# Minibinder variants against a bacterial NADH-dependent flavin reductase

The target was a bacterial NADH-dependent flavin reductase.

Target sequence: MERKALQNVFGQFASGVTVITCTNAEGQPHGATVTAFTAVSLEPRLCQVTMTRKSKACGFLDHSPFAVNILAADQLDIAMHFAGRPATPGPVWADGPTAPILCGSAATLSCTPWRSYDGGDHIIFIGEIVDAQASGKPPLLYYRSTFHDLGDPSVDSLWTLSADDPHSGWFDSTTTFTPFHLTNSGQPA

Starting binder sequence: GPTEEEMEELAEDMAYYHKEVMESMASNIEELKEEGESEAYVRELERQAKELDDHFTELAQELAKSASAYDKAEAAVSFMSMLLFV

Predicted complex (target, then binder):
Amino acid sequence: MERKALQNVFGQFASGVTVITCTNAEGQPHGATVTAFTAVSLEPRLCQVTMTRKSKACGFLDHSPFAVNILAADQLDIAMHFAGRPATPGPVWADGPTAPILCGSAATLSCTPWRSYDGGDHIIFIGEIVDAQASGKPPLLYYRSTFHDLGDPSVDSLWTLSADDPHSGWFDSTTTFTPFHLTNSGQPA
Amino acid sequence: GPTEEEMEELAEDMAYYHKEVMESMASNIEELKEEGESEAYVRELERQAKELDDHFTELAQELAKSASAYDKAEAAVSFMSMLLFV
Repeated sequence: MERKALQNVFGQFASGVTVITCTNAEGQPHGATVTAFTAVSLEPRLCQVTMTRKSKACGFLDHSPFAVNILAADQLDIAMHFAGRPATPGPVWADGPTAPILCGSAATLSCTPWRSYDGGDHIIFIGEIVDAQASGKPPLLYYRSTFHDLGDPSVDSLWTLSADDPHSGWFDSTTTFTPFHLTNSGQPA
Repeated sequence: GPTEEEMEELAEDMAYYHKEVMESMASNIEELKEEGESEAYVRELERQAKELDDHFTELAQELAKSASAYDKAEAAVSFMSMLLFV
């Protein structure tokens, strides 16, 4: 399988965007933008982040605490800041229970190191979650190599056919109601 | 500061990942056009691709001129690796 084909398949899995934050060797805040974040366990409370071995953050996360900052829809500039395009204004830091955190995020997880695993050209870091906060802000999304806002909730249109377009001739006041079929959700996302 | 070897390795990584990301994005955009995706959606993808290409190009030029760009370039390589991973 060619690398491009695999990357395209991976890109079909929509994700949020995170910035993983920690402290560098000099005791200063450091961050890296990452989409490879997953919940792992509720008992114990575990999550994972998967980070390229090319990132300095792999060294800083080694046996060390970190935070996962799930970015809000209005934080694309922060995602790019930690991708080498300095934001103006820059990110606002705060002290966190385990590592520095970013203000303004949709959610924050504060982690102590649990285990790490060889993931080939990446390292899988498992963190034990000691604090978790959510702000209620909508998240920044990533899908098919682009950043997206969260769209409207999916709507159930099973029983509303007659109300869809009274002027198009698809329905009128006498249109019969048709049950929804789970297997025929072939409408575009 | 970074050593000469570290500068050379990062420059090589920049060039590699920049090329791979842009090829991946171009391939994705072409596939969407062939599938008949809306012009508005394709145009937004092209805009985001252009913005990233300009950013990585500028950063590679900065790195070629000065080690002061090292940290930004390292962050960009990490980011490009993430783009290729998902």

All structures and effects on binding were computed, and none was measured.

Step 1. In the starting binder, Val77Tyr reduced predicted binding. Val77, in helix 3, had only grazed target Lys54. The tyrosine variant could not be placed reliably, so no contacts explained the loss, although the large ring may have been hard to accommodate. The starting design remained the incumbent, the running best on which each variant was built and against which it was judged.

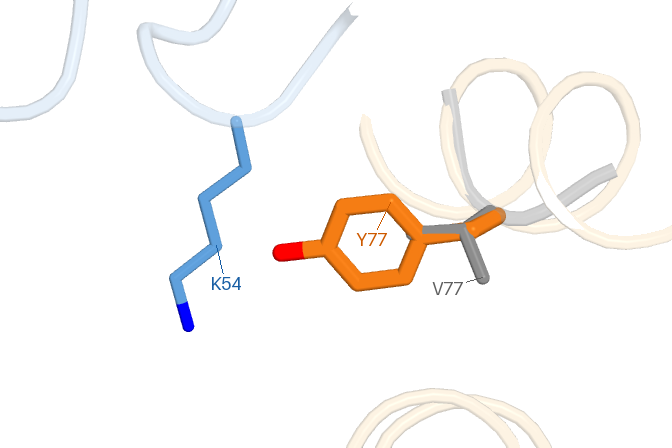
Val77Tyr beside target Lys54, with the old side chain in gray, the new one in orange and the target residue in blue. Dashes in these pictures mark polar contacts in a single prediction; only those that persist from model to model count as bonds in the text.

Step 2. Leu32Ala had little consequence for modelled complex formation. Leu32, in helix 1, had rested against target Arg144, which the shorter alanine scarcely reached. That packing therefore seemed to contribute little, and the incumbent was retained.

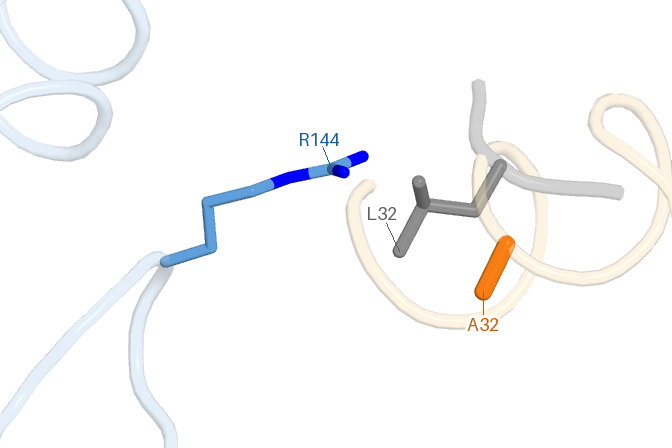
Leu32Ala beside target Arg144.

Step 3. The prediction for Ser81Ile was improved binding. Ser81, in helix 3, had touched and hydrogen-bonded to target Thr52, whereas isoleucine packed against both Thr52 and Lys54. Nonpolar contact with the threonine methyl group and the lysine's hydrocarbon stem plausibly outweighed the lost bond. Elsewhere, binder Asn28 lost its hydrogen bond to the target Arg144 backbone, and binder Glu74 left target Ser55. The mutation was carried forward.

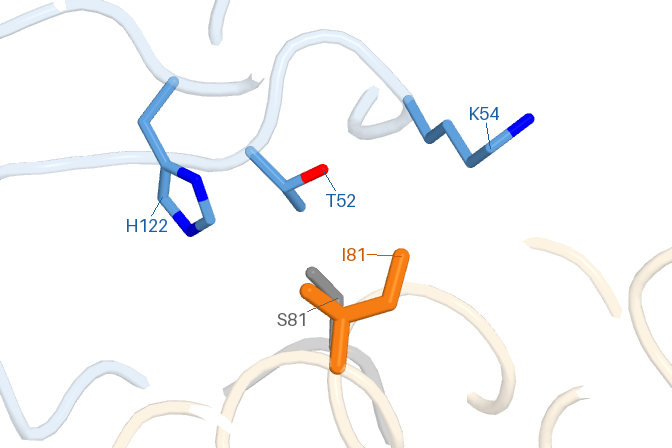
Ser81Ile with target Thr52, Lys54 and His122.

Step 4. With Lys72Arg, computed binding improved. Both side chains at this helix 3 position lay against target loop residues Gly84 and Pro86, but arginine added a hydrogen bond to the Gly84 backbone. Its longer reach and several donor groups probably suited the backbone carbonyl. Binder Asn28 regained its bond to target Arg144, while binder Glu31 and Gln48 lost contacts with target Asn8 and Thr146, respectively. This variant became the incumbent.

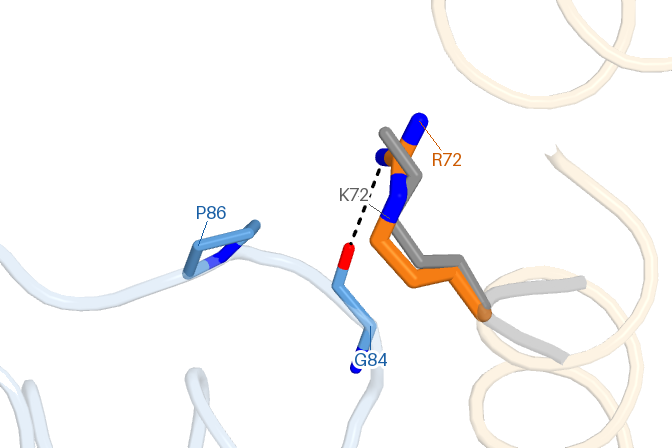
Lys72Arg with target Gly84 and Pro86.

Step 5. When Leu45Ala was introduced, binding was predicted to improve. Leu45, in helix 2, had packed against target Thr146, which alanine only brushed. Binder Glu31 recovered its hydrogen bond to target Asn8, but binder Asn28 and Leu32 lost their bond and packing with target Arg144. These contacts did not clearly explain the gain, though the smaller residue may have eased crowding. Ala45 was kept.

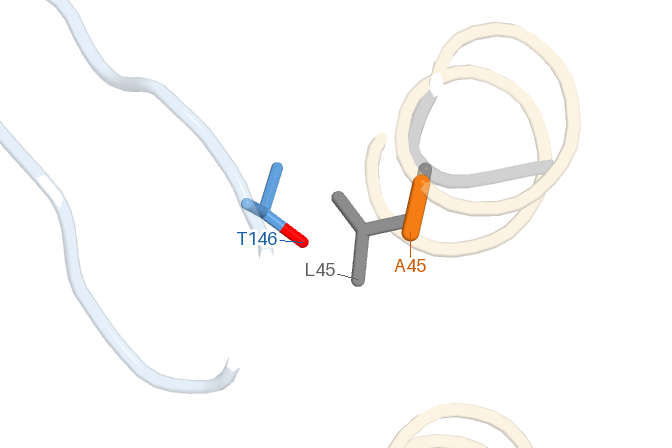
Leu45Ala beside target Thr146.

Step 6. Lys65Glu, in helix 2, had a neutral influence on predicted binding. Neither residue made a lasting contact with the target, which probably explained why reversing the charge mattered so little. The incumbent stood.

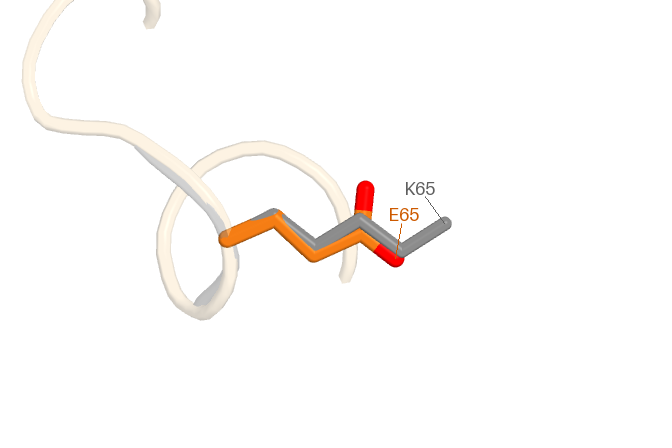
Lys65Glu, with no target residue near enough to be drawn.

Step 7. In this binder, Leu83Val did not appreciably alter modelled binding. Leu83, in helix 3, had packed against target Tyr142, whereas valine only skimmed Tyr142 and Ser145. Binder His55 also lost contact with target Met80, and binder Arg72 lost its bond to target Gly84. The thinner contacts did not account for the even result, and leucine was retained.

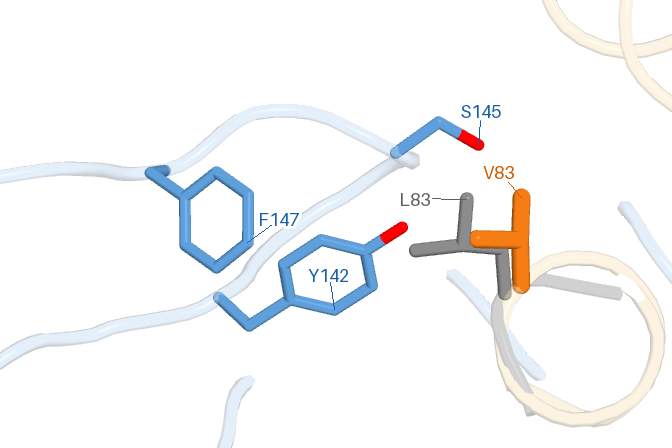
Leu83Val with target Tyr142, Ser145 and Phe147.

Step 8. Glu23Trp made essentially no difference to predicted complex formation. A salt bridge from helix 1 to target Lys4 gave way to packing against the same lysine. Binder Glu20 took up a bridge to Lys4, and binder Val86 gained a backbone hydrogen bond with target Gly11 and contact with Thr35. These gains may have offset the loss. The mutation was not adopted.

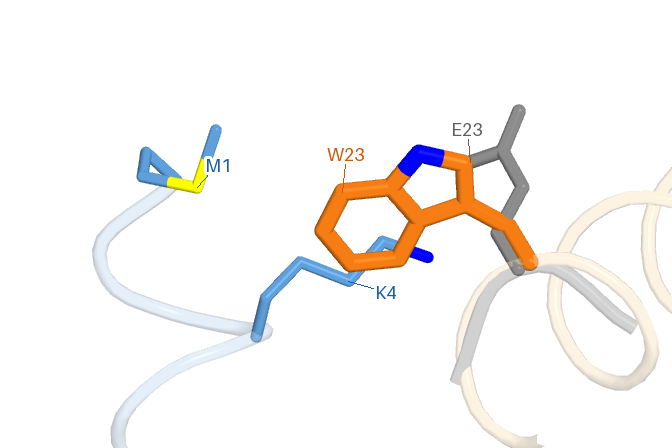
Glu23Trp with target Met1 and Lys4.

Step 9. For Ser24Leu and Phe85Gly together, the computed result was improved binding. Ser24, in helix 1, had hardly reached target Gln7 and Ser145, whereas leucine settled against Gln7. In the binder's terminal loop, Phe85 had contacted target Ala36, Thr50 and His122, while glycine merely grazed Phe10. Binder Glu20 gained a salt bridge to target Lys4, Asn28 a hydrogen bond to the target Arg144 backbone, and Leu83 packing against target Phe147. Better filling by leucine or a more flexible tail could have helped, but neither mutation was tested alone. Both were carried forward.

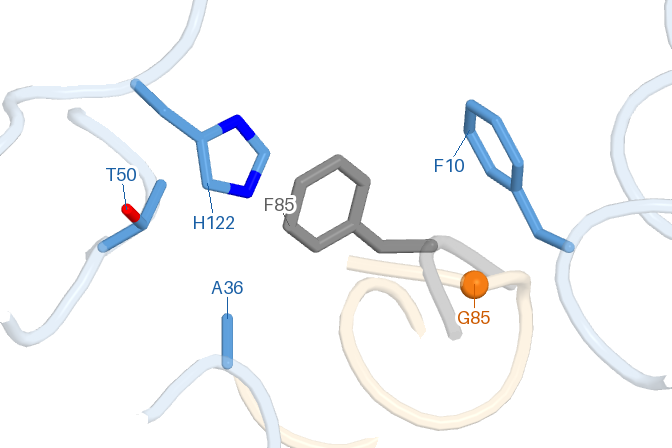
Phe85Gly with target Phe10, Ala36, Thr50 and His122.

Step 10. With Asn28Asp, predicted binding held steady. Aspartate preserved the hydrogen bonds from helix 1 to target Asn8 and Ser145 but lost the one to the Arg144 backbone, consistent with its lack of an amide donor. Its packing against Arg144 and Ser145, and that of binder Ser78 against target Ser55, may have compensated. Asn28 stayed.

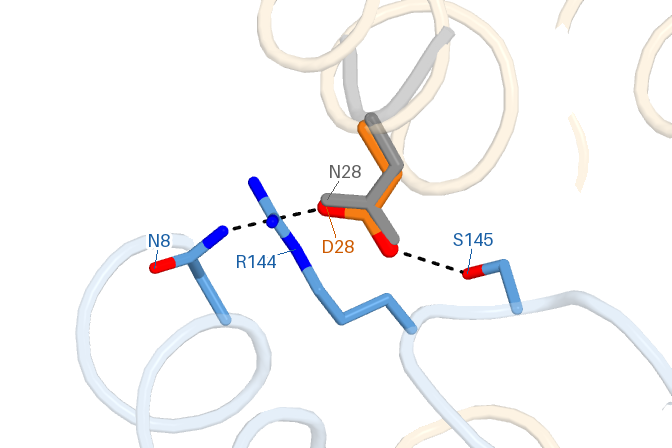
Asn28Asp with target Asn8, Arg144 and Ser145.

Step 11. When Asp13Glu was introduced into helix 1, computed binding stayed about the same. Both acids lay against target Lys54 and formed a salt bridge with it, suggesting that the flexible lysine accepted either length. The incumbent was unchanged.

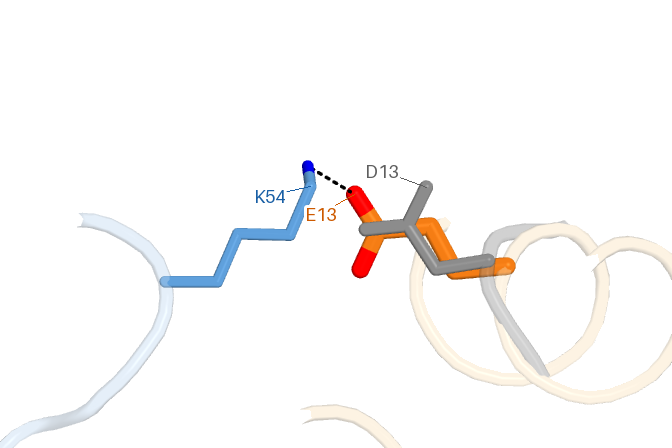
Asp13Glu beside target Lys54.

Step 12. Leu59Thr and Val77Trp, made together, were predicted to disfavor binding. Threonine gave up a marginal contact between helix 2 and target Gly84. Tryptophan pressed against target Lys54 and Ser55, and binder Glu74 and Ala76 gained hydrogen bonds to the target backbone. However, binder Asp13 lost its salt bridge to Lys54, Tyr17 its packing there, and Tyr16 its hydrogen bond to target Arg3. Taken with step 1, this suggested that a large ring at position 77 was disruptive, although Leu59Thr may have contributed. Neither mutation was kept.

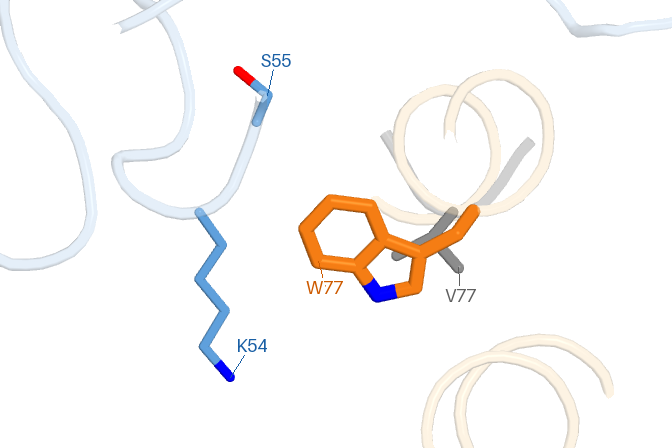
Val77Trp with target Lys54 and Ser55.

Step 13. In this binder, Glu20Lys left predicted binding essentially unaltered. The charge reversal in helix 1 removed the salt bridge to target Lys4, and the new lysine found no stable partner. Hydrogen bonds from binder Tyr16 and Asn28 to target Arg3 and Arg144 also disappeared. These interactions appeared dispensable, but the incumbent stood.

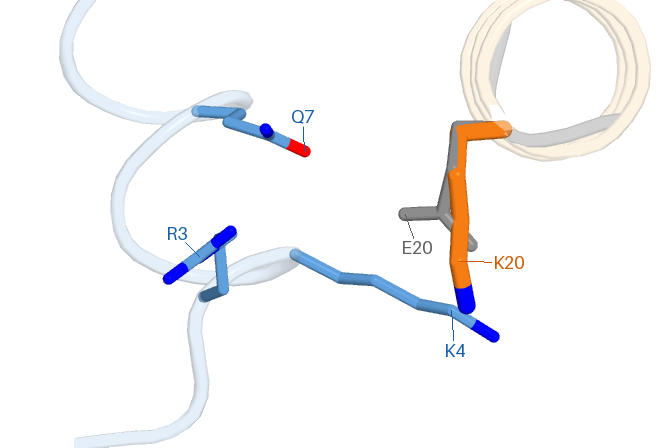
Glu20Lys with target Arg3, Lys4 and Gln7.

Step 14. Glu20Gln brought neither gain nor loss in modelled complex formation. The neutral amide could not form the salt bridge and made only glancing contact with target Lys4. Together with step 13, this implied that charge at position 20 mattered little. Glu20 was retained.

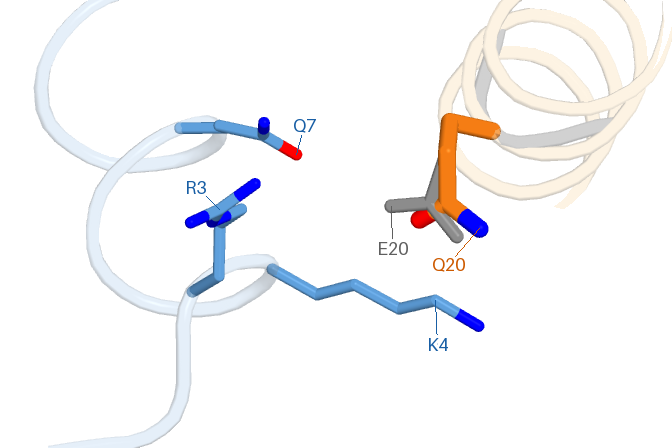
Glu20Gln with target Arg3, Lys4 and Gln7.

Step 15. The prediction for Leu32Ile was largely unchanged binding. Both isomers lay at the limit of contact with target Arg144, while binder Glu51 gained packing against target Arg85. As in step 2, position 32 seemed peripheral, and the mutation was set aside.

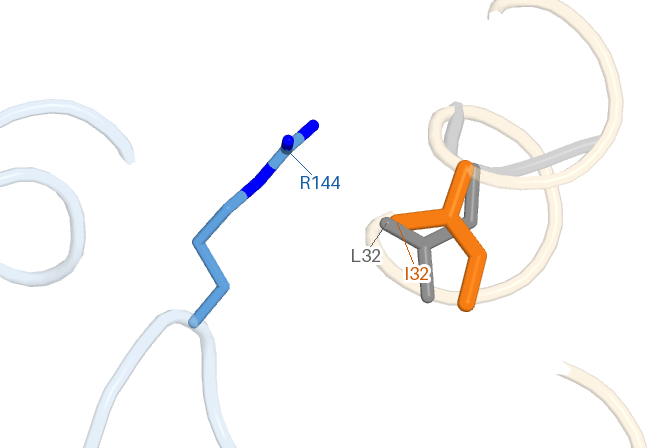
Leu32Ile beside target Arg144.

Step 16. With Met25Gln, computed binding remained level. Methionine had leaned from helix 1 onto target Ser145, which the more polar glutamine scarcely met. Binder Asn28 gained packing against Ser145, perhaps in compensation, but lost its bond to the target Arg144 backbone. Met25 stayed.

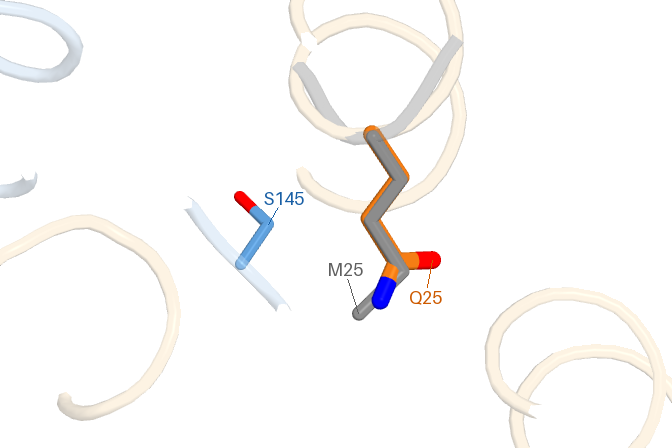
Met25Gln beside target Ser145.

Step 17. When Val86Thr was introduced at the binder's C terminus, predicted binding hardly moved. Threonine, similar in shape to valine, kept the packing against target Phe10 and His122 and added side-chain and backbone hydrogen bonds to His122. These may only have repaid the cost of removing water from the polar groups. The incumbent was retained.

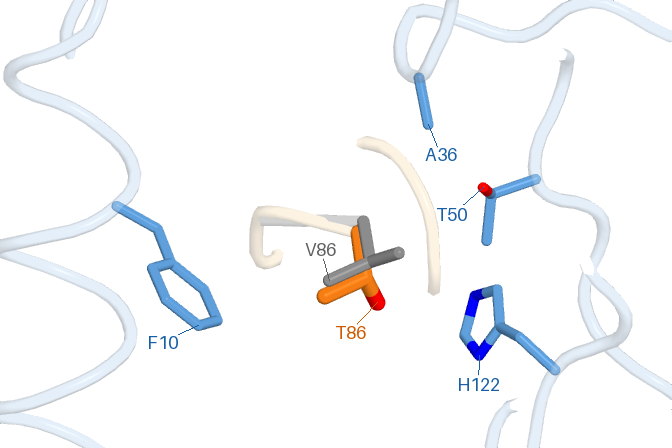
Val86Thr with target Phe10, Ala36, Thr50 and His122.

Step 18. Ala15Asn, within helix 1, was neutral for modelled binding. Neither side chain engaged the target persistently, so the added amide presumably had nothing to pair with. The mutation was not carried forward.

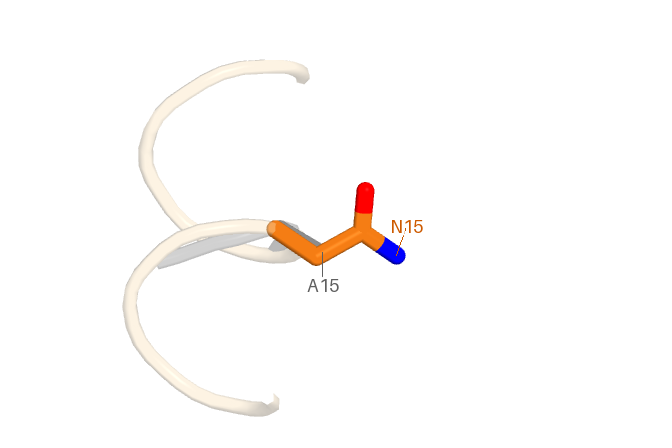
Ala15Asn, with no target residue near enough to be drawn.

The best design overall came from step 9 and combined Ser24Leu, Leu45Ala, Lys72Arg, Ser81Ile and Phe85Gly. It ranked far above the start in predicted binding, and its interface was modelled with confidence.

Final binder sequence: GPTEEEMEELAEDMAYYHKEVMELMASNIEELKEEGESEAYVREAERQAKELDDHFTELAQELAKSASAYDRAEAAVSFMIMLLGV

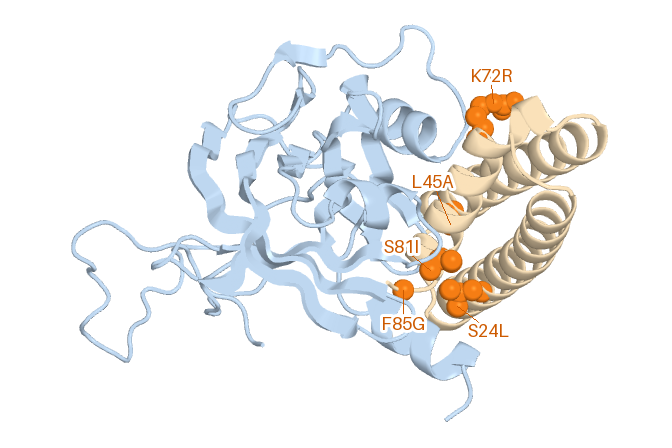
The whole final complex, with the target in pale blue, the binder in pale orange and the side chains that differ from the start as orange spheres.

Overall, the predictions favored a binder with a nonpolar face on helix 3. Binder Phe79 lay against target Thr33, Met80, Ala83 and Phe147, Met82 against target residues 33 to 35, and Leu83 against target Tyr142 and Phe147. Around this face, binder acids met target bases: Asp13 with Lys54, Glu20 and Glu23 with Lys4, Glu31 and Glu35 with Arg144, Glu51 with Arg85, and Asp71 and Glu74 with Lys56. Most of these positions were never varied, so their roles were inferred from the structure, and either bridge to Lys4 could be given up at little predicted cost.

The preferences isolated by single mutations were a branched hydrophobic isoleucine at binder position 81, an arginine able to reach the target backbone at 72, and a small alanine at 45. Leucine at 24 and glycine at 85 were favored as a pair. Positions 13, 15, 20, 23, 25, 28, 32, 65, 83 and 86 tolerated the replacements tried, without benefit. The predictions argued against large aromatic residues at position 77, beside target Lys54, and against assuming that every added hydrogen bond strengthens binding.